The target is a bacterial phosphoesterase.

Target sequence: MKIAIISDIHDHVWNLKKALERPELQATDAMICCGDLCAPFIIKLLGQAYINPIHIVLGNNDGDVASIIKVAQQFSNIHIHGEYFRGDFGGKSIAANHYPEKARTLAENGGYDVVCYGHNHTLADDEKVGDTLLINPGAIMGYHGGELRDLPATFLILDIKTLAVETITL

Starting binder: GETERRDQLILRRLKEDFFRTLEALGDSLVDEDPEEMIGYLRANWDRQYRDHLSPAGKELYDRILKDFRVIFIRERRARR

Predicted structure:
Amino acid sequence: MKIAIISDIHDHVWNLKKALERPELQATDAMICCGDLCAPFIIKLLGQAYINPIHIVLGNNDGDVASIIKVAQQFSNIHIHGEYFRGDFGGKSIAANHYPEKARTLAENGGYDVVCYGHNHTLADDEKVGDTLLINPGAIMGYHGGELRDLPATFLILDIKTLAVETITL
Amino acid sequence: GETERRDQLILRRLKEDFFRTLEALGDSLVDEDPEEMIGYLRANWDRQYRDHLSPAGKELYDRILKDFRVIFIRERRARR
């Protein structure tokens, strides 16, 4: 079982489409999105391109929550979880929260095999807190506005059996 | 100067994002309310681009966004 982990799309439609076209992503059994979509039309792009379950937590820039939820209702495989998600995948417990500080607290408290987060657009593919992987897929948009800098546009593939993490650069 | 060069780099990226977004949306343009879609895109571009521009750069940004709205509506109409 493999899980695709994405975050911080920020309406970057062409990088999102590049990610969704990747064989590595399409071969996964579920997707976790760690927030900052940001527009409801991003939900349509996700639902039209991916058939397996998509679990979404909301970020600080997902402002029109009502419309995001309404559009998500058009797709039986898309689940909006507010700010916190926990799921069991092949006997592994995975949590997601958009915010680095909250994600670190979840990992420090224990009880998860993996905690995923986003927000800072910074790839983190190998940090462990105790026995918990604490990972950030980076940003689909591949940009950091505060630093006025292009970053690699990335997402992660997680192997549930091994907890191995593969980084895909777009 | 340095401030003007930085503004020009940011505004060039904004223009690239706009035209690549139009291309990527393609036929999906007809499915969207242009005012709603431009509103969402602008909110993101304000944070990623406008907030980092000088006052003069912000004035240019605002004019460019008016042009984007016209182009967006025209491209949507052409695809109907």

All structures and effects described here come from computation, not from laboratory measurement.

## Variant 1: Ala24 and Ser28

Problem: What happens on changing the binder's alanine 24 to glycine and serine 28 to aspartate?

Solution: The pair is predicted to stabilize the complex and becomes the baseline. In helix 1, Gly24 gives up alanine's contacts with target Val13 and Trp14 but keeps its backbone hydrogen bond to Lys17. Loop position 28, previously without a steady partner, now grazes target Leu45 and Gln48. These contacts do not explain the gain.

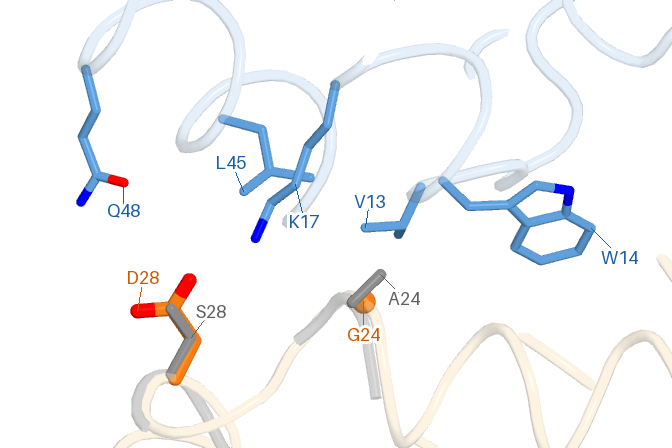
Alanine 24 to glycine and serine 28 to aspartate, with old side chains gray, new ones orange, and target residues including Val13, Trp14 and Lys17 blue. Each close-up shows one of several predicted models, with close polar atoms joined by dashes; a bond that most other predictions lack is treated as absent in the text.

## Variant 2: Arg13 and Arg20

Problem: What about arginine 13 to histidine and arginine 20 to phenylalanine, both in helix 1?

Solution: This is computed to be highly unfavorable, leaving the binder's placement uncertain. In the baseline, Arg20 touches target Trp14, while Arg13 lies against target Tyr143 and forms a salt bridge with Asp150. Histidine, shorter and mostly neutral, probably cannot replace that bridge.

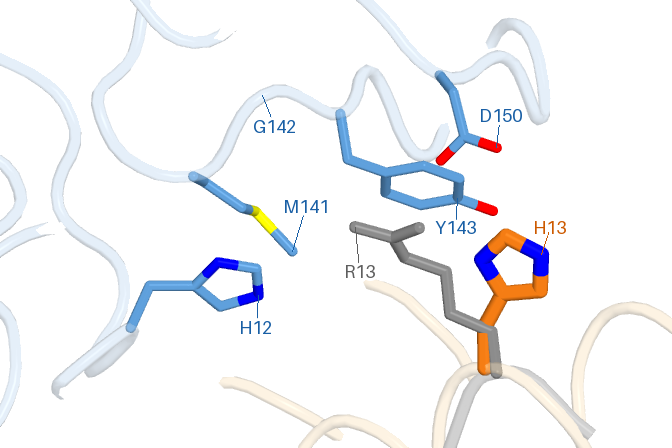
Arginine 13 to histidine, overlaid on the earlier pose beside target Tyr143 and Asp150.

## Variant 3: Met37 and Tyr40

Problem: How does helix 2 respond to methionine 37 to tryptophan and tyrosine 40 to glutamate?

Solution: These changes are predicted to destabilize the complex severely, and no reliable arrangement emerges. Baseline Met37 touches target Phe41, while Tyr40 covers target Ala39 and Pro40 and hydrogen-bonds to Asp64 and Ser67. Glutamate may repel that aspartate.

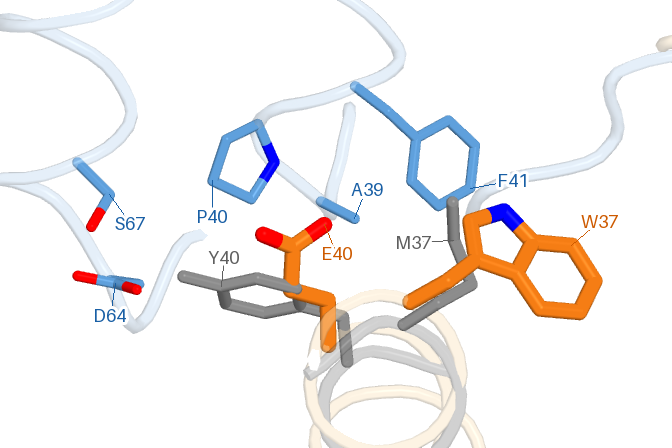
Methionine 37 to tryptophan and tyrosine 40 to glutamate, near target Phe41 and Asp64.

## Variant 4: Ile10 and Tyr49

Problem: What follows from isoleucine 10 to tyrosine and tyrosine 49 to phenylalanine?

Solution: The pair is predicted to be tolerated without clear benefit, so the baseline stays. In helix 1, Tyr10 meets target Leu148 as isoleucine does. In helix 2, Phe49 lacks the hydroxyl and only brushes tyrosine's partner, target Tyr143.

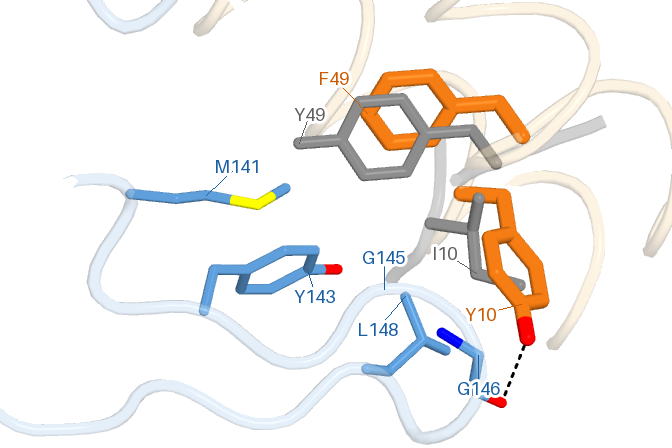
Isoleucine 10 to tyrosine and tyrosine 49 to phenylalanine, near target Tyr143 and Leu148.

## Variant 5: Asn44 and Tyr49

Problem: How do asparagine 44 to tyrosine and tyrosine 49 to methionine fare in helix 2?

Solution: They are predicted to be very damaging. Tyr44 touches target His10 and Met141 but lacks asparagine's hydrogen bonds to His10. Met49 loses target Tyr143, and binder Leu41 and Gln48 also shed contacts, suggesting a disturbed fit along the helix.

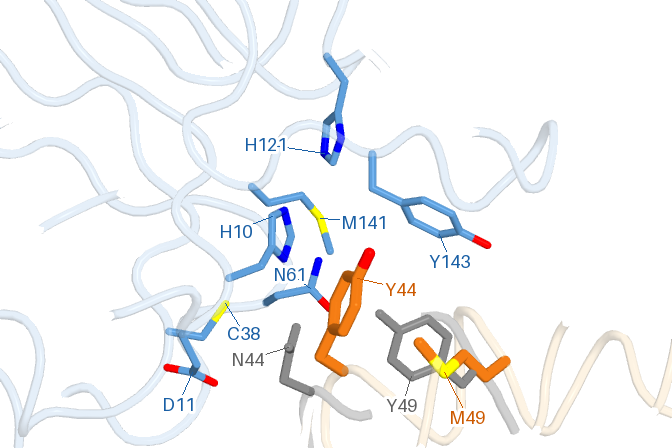
Asparagine 44 to tyrosine and tyrosine 49 to methionine, near target His10, Met141 and Tyr143.

## Variant 6: Glu32 and Leu41

Problem: What comes of glutamate 32 to alanine and leucine 41 to lysine?

Solution: The result is computed to be strongly unfavorable, with no dependable binding geometry. Alanine cannot keep the loop's salt bridge to target Lys44. In helix 2, Leu41 rests against target Asp11 and Phe41, where burying a charge may be costly.

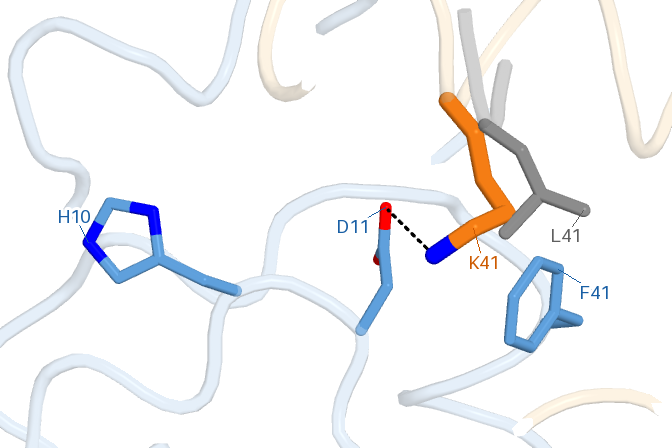
Leucine 41 to lysine, near target Asp11 and Phe41.

## Variant 7: Arg13 and Tyr40

Problem: What is the effect of arginine 13 to valine and tyrosine 40 to lysine?

Solution: Together they are predicted to destabilize the complex greatly, leaving the new contacts unknown. Valine has no charge to offer target Asp150, and lysine has no ring to lay over target Ala39 and Pro40. Either loss could be responsible.

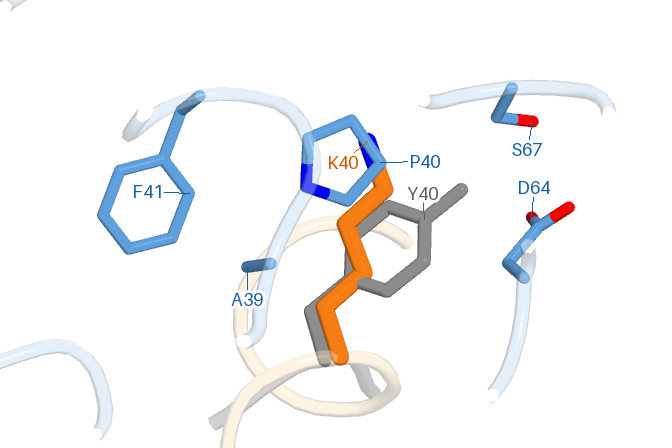
Tyrosine 40 to lysine, overlaid on the earlier pose beside target Pro40 and Asp64.

## Variant 8: Gly24 and Asn44

Problem: What about glycine 24 to alanine with asparagine 44 to serine?

Solution: This is computed to be unfavorable. Ala24 regains target Val13 and Trp14, but Ser44 loses the hydrogen bonds to target His10. Serine is polar too, yet probably too short to make them.

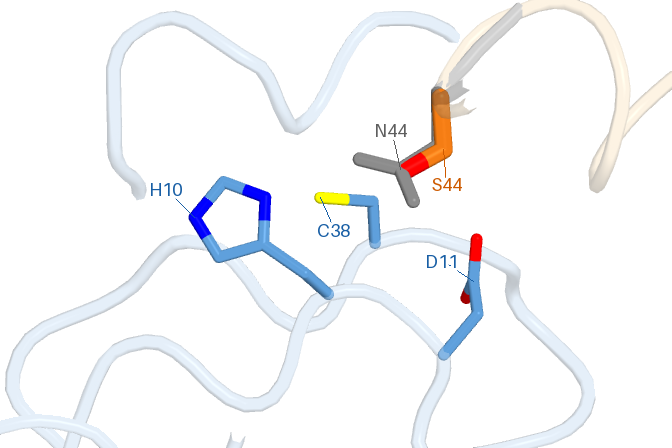
Asparagine 44 to serine, near target His10 and Asp11.

## Variant 9: Arg13 and Gly24

Problem: How does helix 1 take arginine 13 to tyrosine and glycine 24 to glutamate?

Solution: The pair is predicted to be severely damaging, and the binder cannot be placed reliably. Tyrosine cannot form a salt bridge with target Asp150, while glutamate may crowd the spot where Gly24 meets target Lys17.

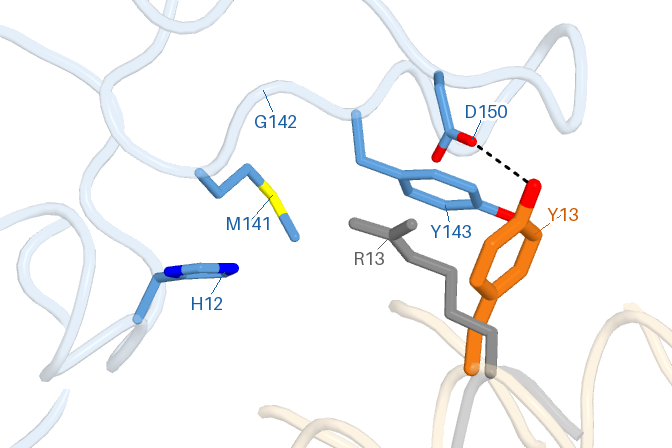
Arginine 13 to tyrosine, near target Tyr143 and Asp150.

## Variant 10: Asp17 and Tyr40

Problem: What do aspartate 17 to glutamine and tyrosine 40 to isoleucine do?

Solution: They are predicted to destabilize the complex. In helix 1, position 17 trades target Trp14 for His12 and a hydrogen bond to the His10 backbone. Ile40 still touches target Ala39 and Pro40 but has no hydroxyl for Asp64 and Ser67, a plausible cost.

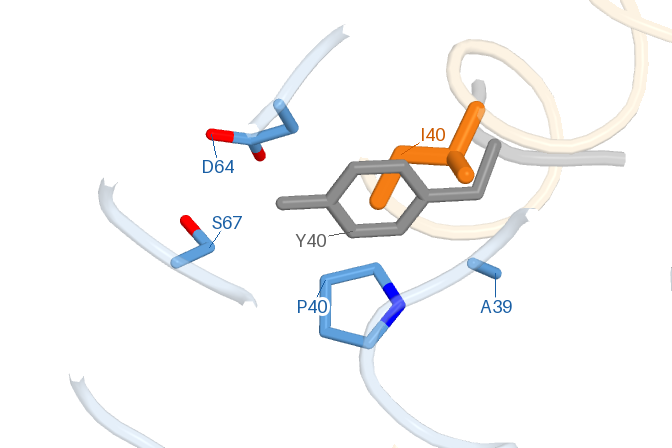
Tyrosine 40 to isoleucine, near target Pro40, Asp64 and Ser67.

## Variant 11: Met37 and Gln48

Problem: What happens with methionine 37 to arginine and glutamine 48 to phenylalanine in helix 2?

Solution: The variant is computed to be highly unfavorable, with its docking unresolved. Arginine brings charge where methionine meets the target's nonpolar Phe41. A rigid ring may also fit poorly where binder Gln48 touches target His10 and Met141.

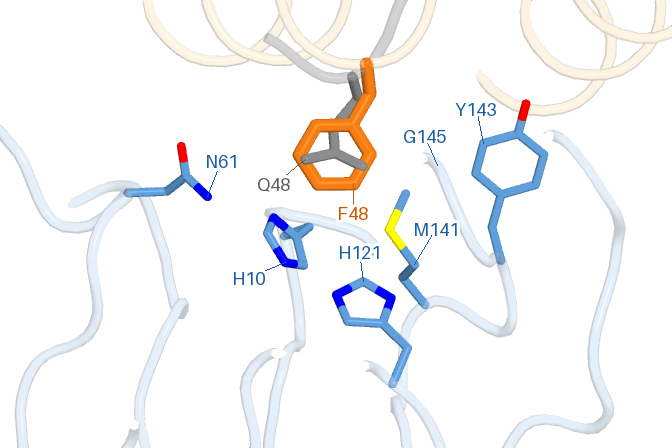
Glutamine 48 to phenylalanine, near target His10 and Met141.

## Variant 12: Phe19 and Ile73

Problem: What about phenylalanine 19 to arginine in helix 1 and isoleucine 73 to leucine in helix 3?

Solution: The pair is predicted to be highly advantageous and becomes the baseline. Neither position steadily touches the target, before or after. In the binder's loop, however, Asp28 gains a salt bridge to target Lys17, and Leu29 settles against target Phe41 and Lys44. The effect seems indirect, and neither change can be credited alone.

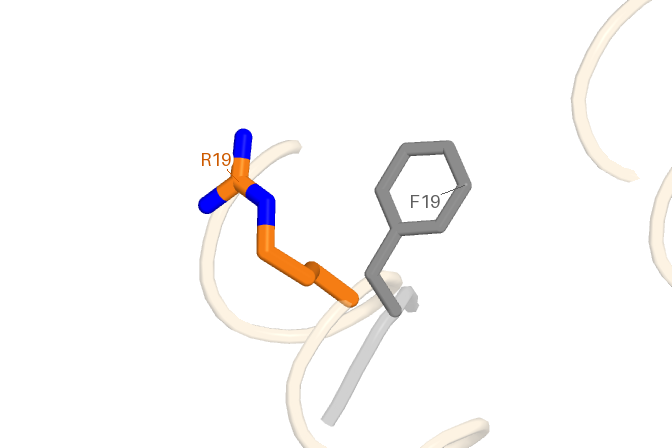
Phenylalanine 19 to arginine, with no target residue close enough to show.

## Variant 13: Leu25 and His52

Problem: How do leucine 25 to lysine and histidine 52 to serine compare with this baseline?

Solution: They are predicted to destabilize the complex sharply. In helix 1, position 25 exchanges nonpolar contact with target Val13 for a backbone hydrogen bond to Lys17. In helix 2, the smaller Ser52 only skims histidine's partner, target Gly145. Lost packing may explain the drop.

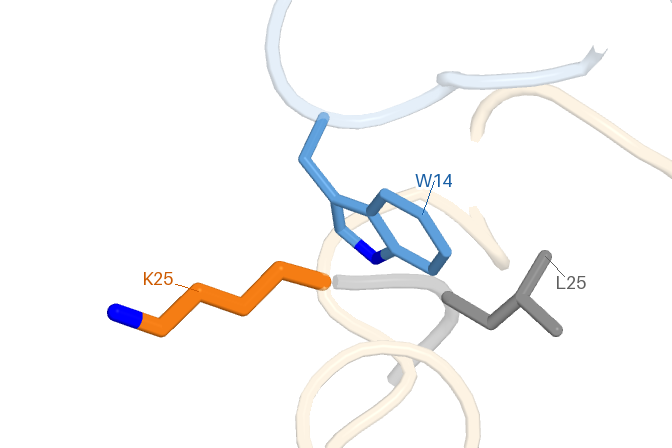
Leucine 25 to lysine near target Trp14, with the old binder overlaid on the new pose.

## Variant 14: Tyr40 and His52

Problem: What results from tyrosine 40 to isoleucine with histidine 52 to leucine?

Solution: This is computed to be unfavorable. Ile40 again loses target Asp64, Leu52 scarcely reaches target Gly145, and binder Asn44 shifts from target His10 to Asp11. Nonpolar bulk alone seems insufficient here.

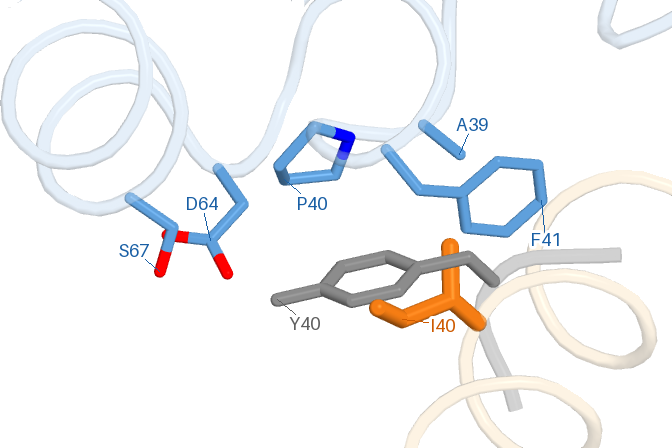
Tyrosine 40 to isoleucine, near target Ala39, Pro40 and Asp64.

## Variant 15: Gly24 and Leu29

Problem: What follows from glycine 24 to phenylalanine and leucine 29 to serine?

Solution: The changes are predicted to be very damaging. Phe24 reaches target Val13, Lys17 and Leu45 but loses its backbone hydrogen bond, and binder Leu25 parts from target Val13. Small, polar Ser29 gives up target Phe41, Lys44 and Leu45. The ring's contacts apparently cannot repay these losses.

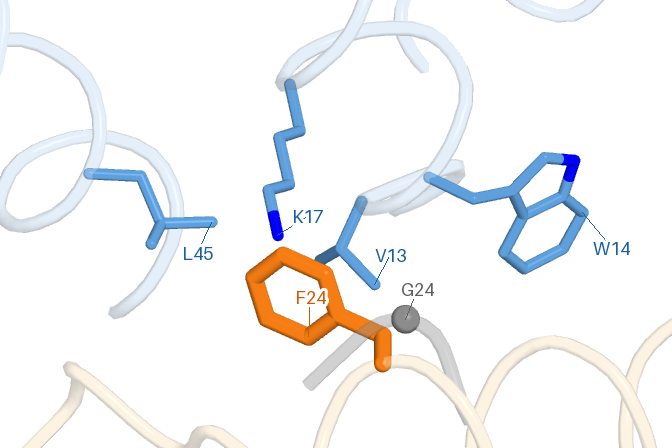
Glycine 24 to phenylalanine, near target Val13, Lys17 and Leu45.

## Variant 16: Arg13 and Tyr49

Problem: How do arginine 13 to phenylalanine and tyrosine 49 to phenylalanine fare?

Solution: They are computed to be strongly unfavorable. Both rings touch target Tyr143, but arginine's salt bridge to target Asp150 and hydrogen bond to His12 vanish, and binder Leu29 disengages. Since variant 4 tolerates Phe49, position 13 is the likelier cause.

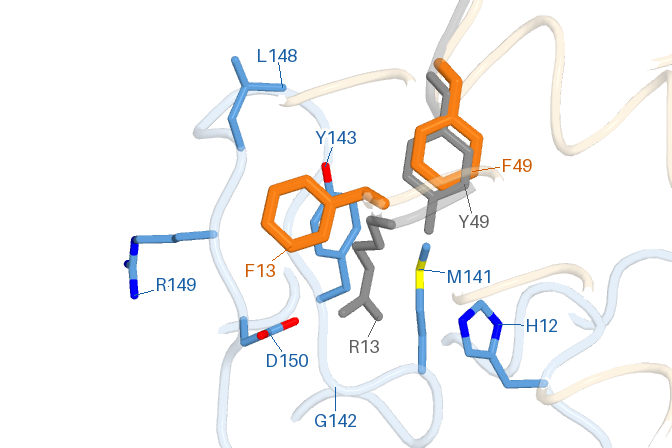
Arginine 13 and tyrosine 49 to phenylalanine, near target His12, Tyr143 and Asp150.

## What the predictions favor

The best design is variant 12, predicted to form a far more stable complex than the starting binder. It carries Arg19, Gly24, Asp28 and Leu73.

Final binder: GETERRDQLILRRLKEDFRRTLEGLGDDLVDEDPEEMIGYLRANWDRQYRDHLSPAGKELYDRILKDFRVIFLRERRARR

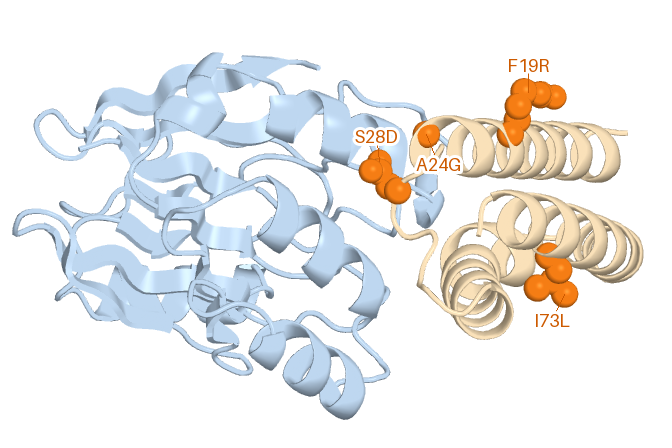
The final complex, with the target pale blue, the binder pale orange and changed side chains as orange spheres.

Because the changes come in pairs, preferences at single positions are inferences. The predictions favor three polar anchors on the binder: long, positive Arg13 for target Asp150; Tyr40, with a ring for target Ala39 and Pro40 and a hydroxyl for Asp64; and the compact amide of Asn44 for target His10.

Around these, they favor nonpolar Leu25, Leu29, Met37 and Leu41 against the target's Val13, Phe41 and Leu45, and acidic Asp28 and Glu32 opposite its Lys17 and Lys44. Binder Gln48, Tyr49 and His52 cover the target loop from Met141 to Gly145. Binder position 10 tolerates tyrosine, 49 tolerates phenylalanine, and positions outside the interface can matter greatly.

The predictions argue against replacing the anchors, charging the binder's nonpolar patch, or enlarging its Gly24.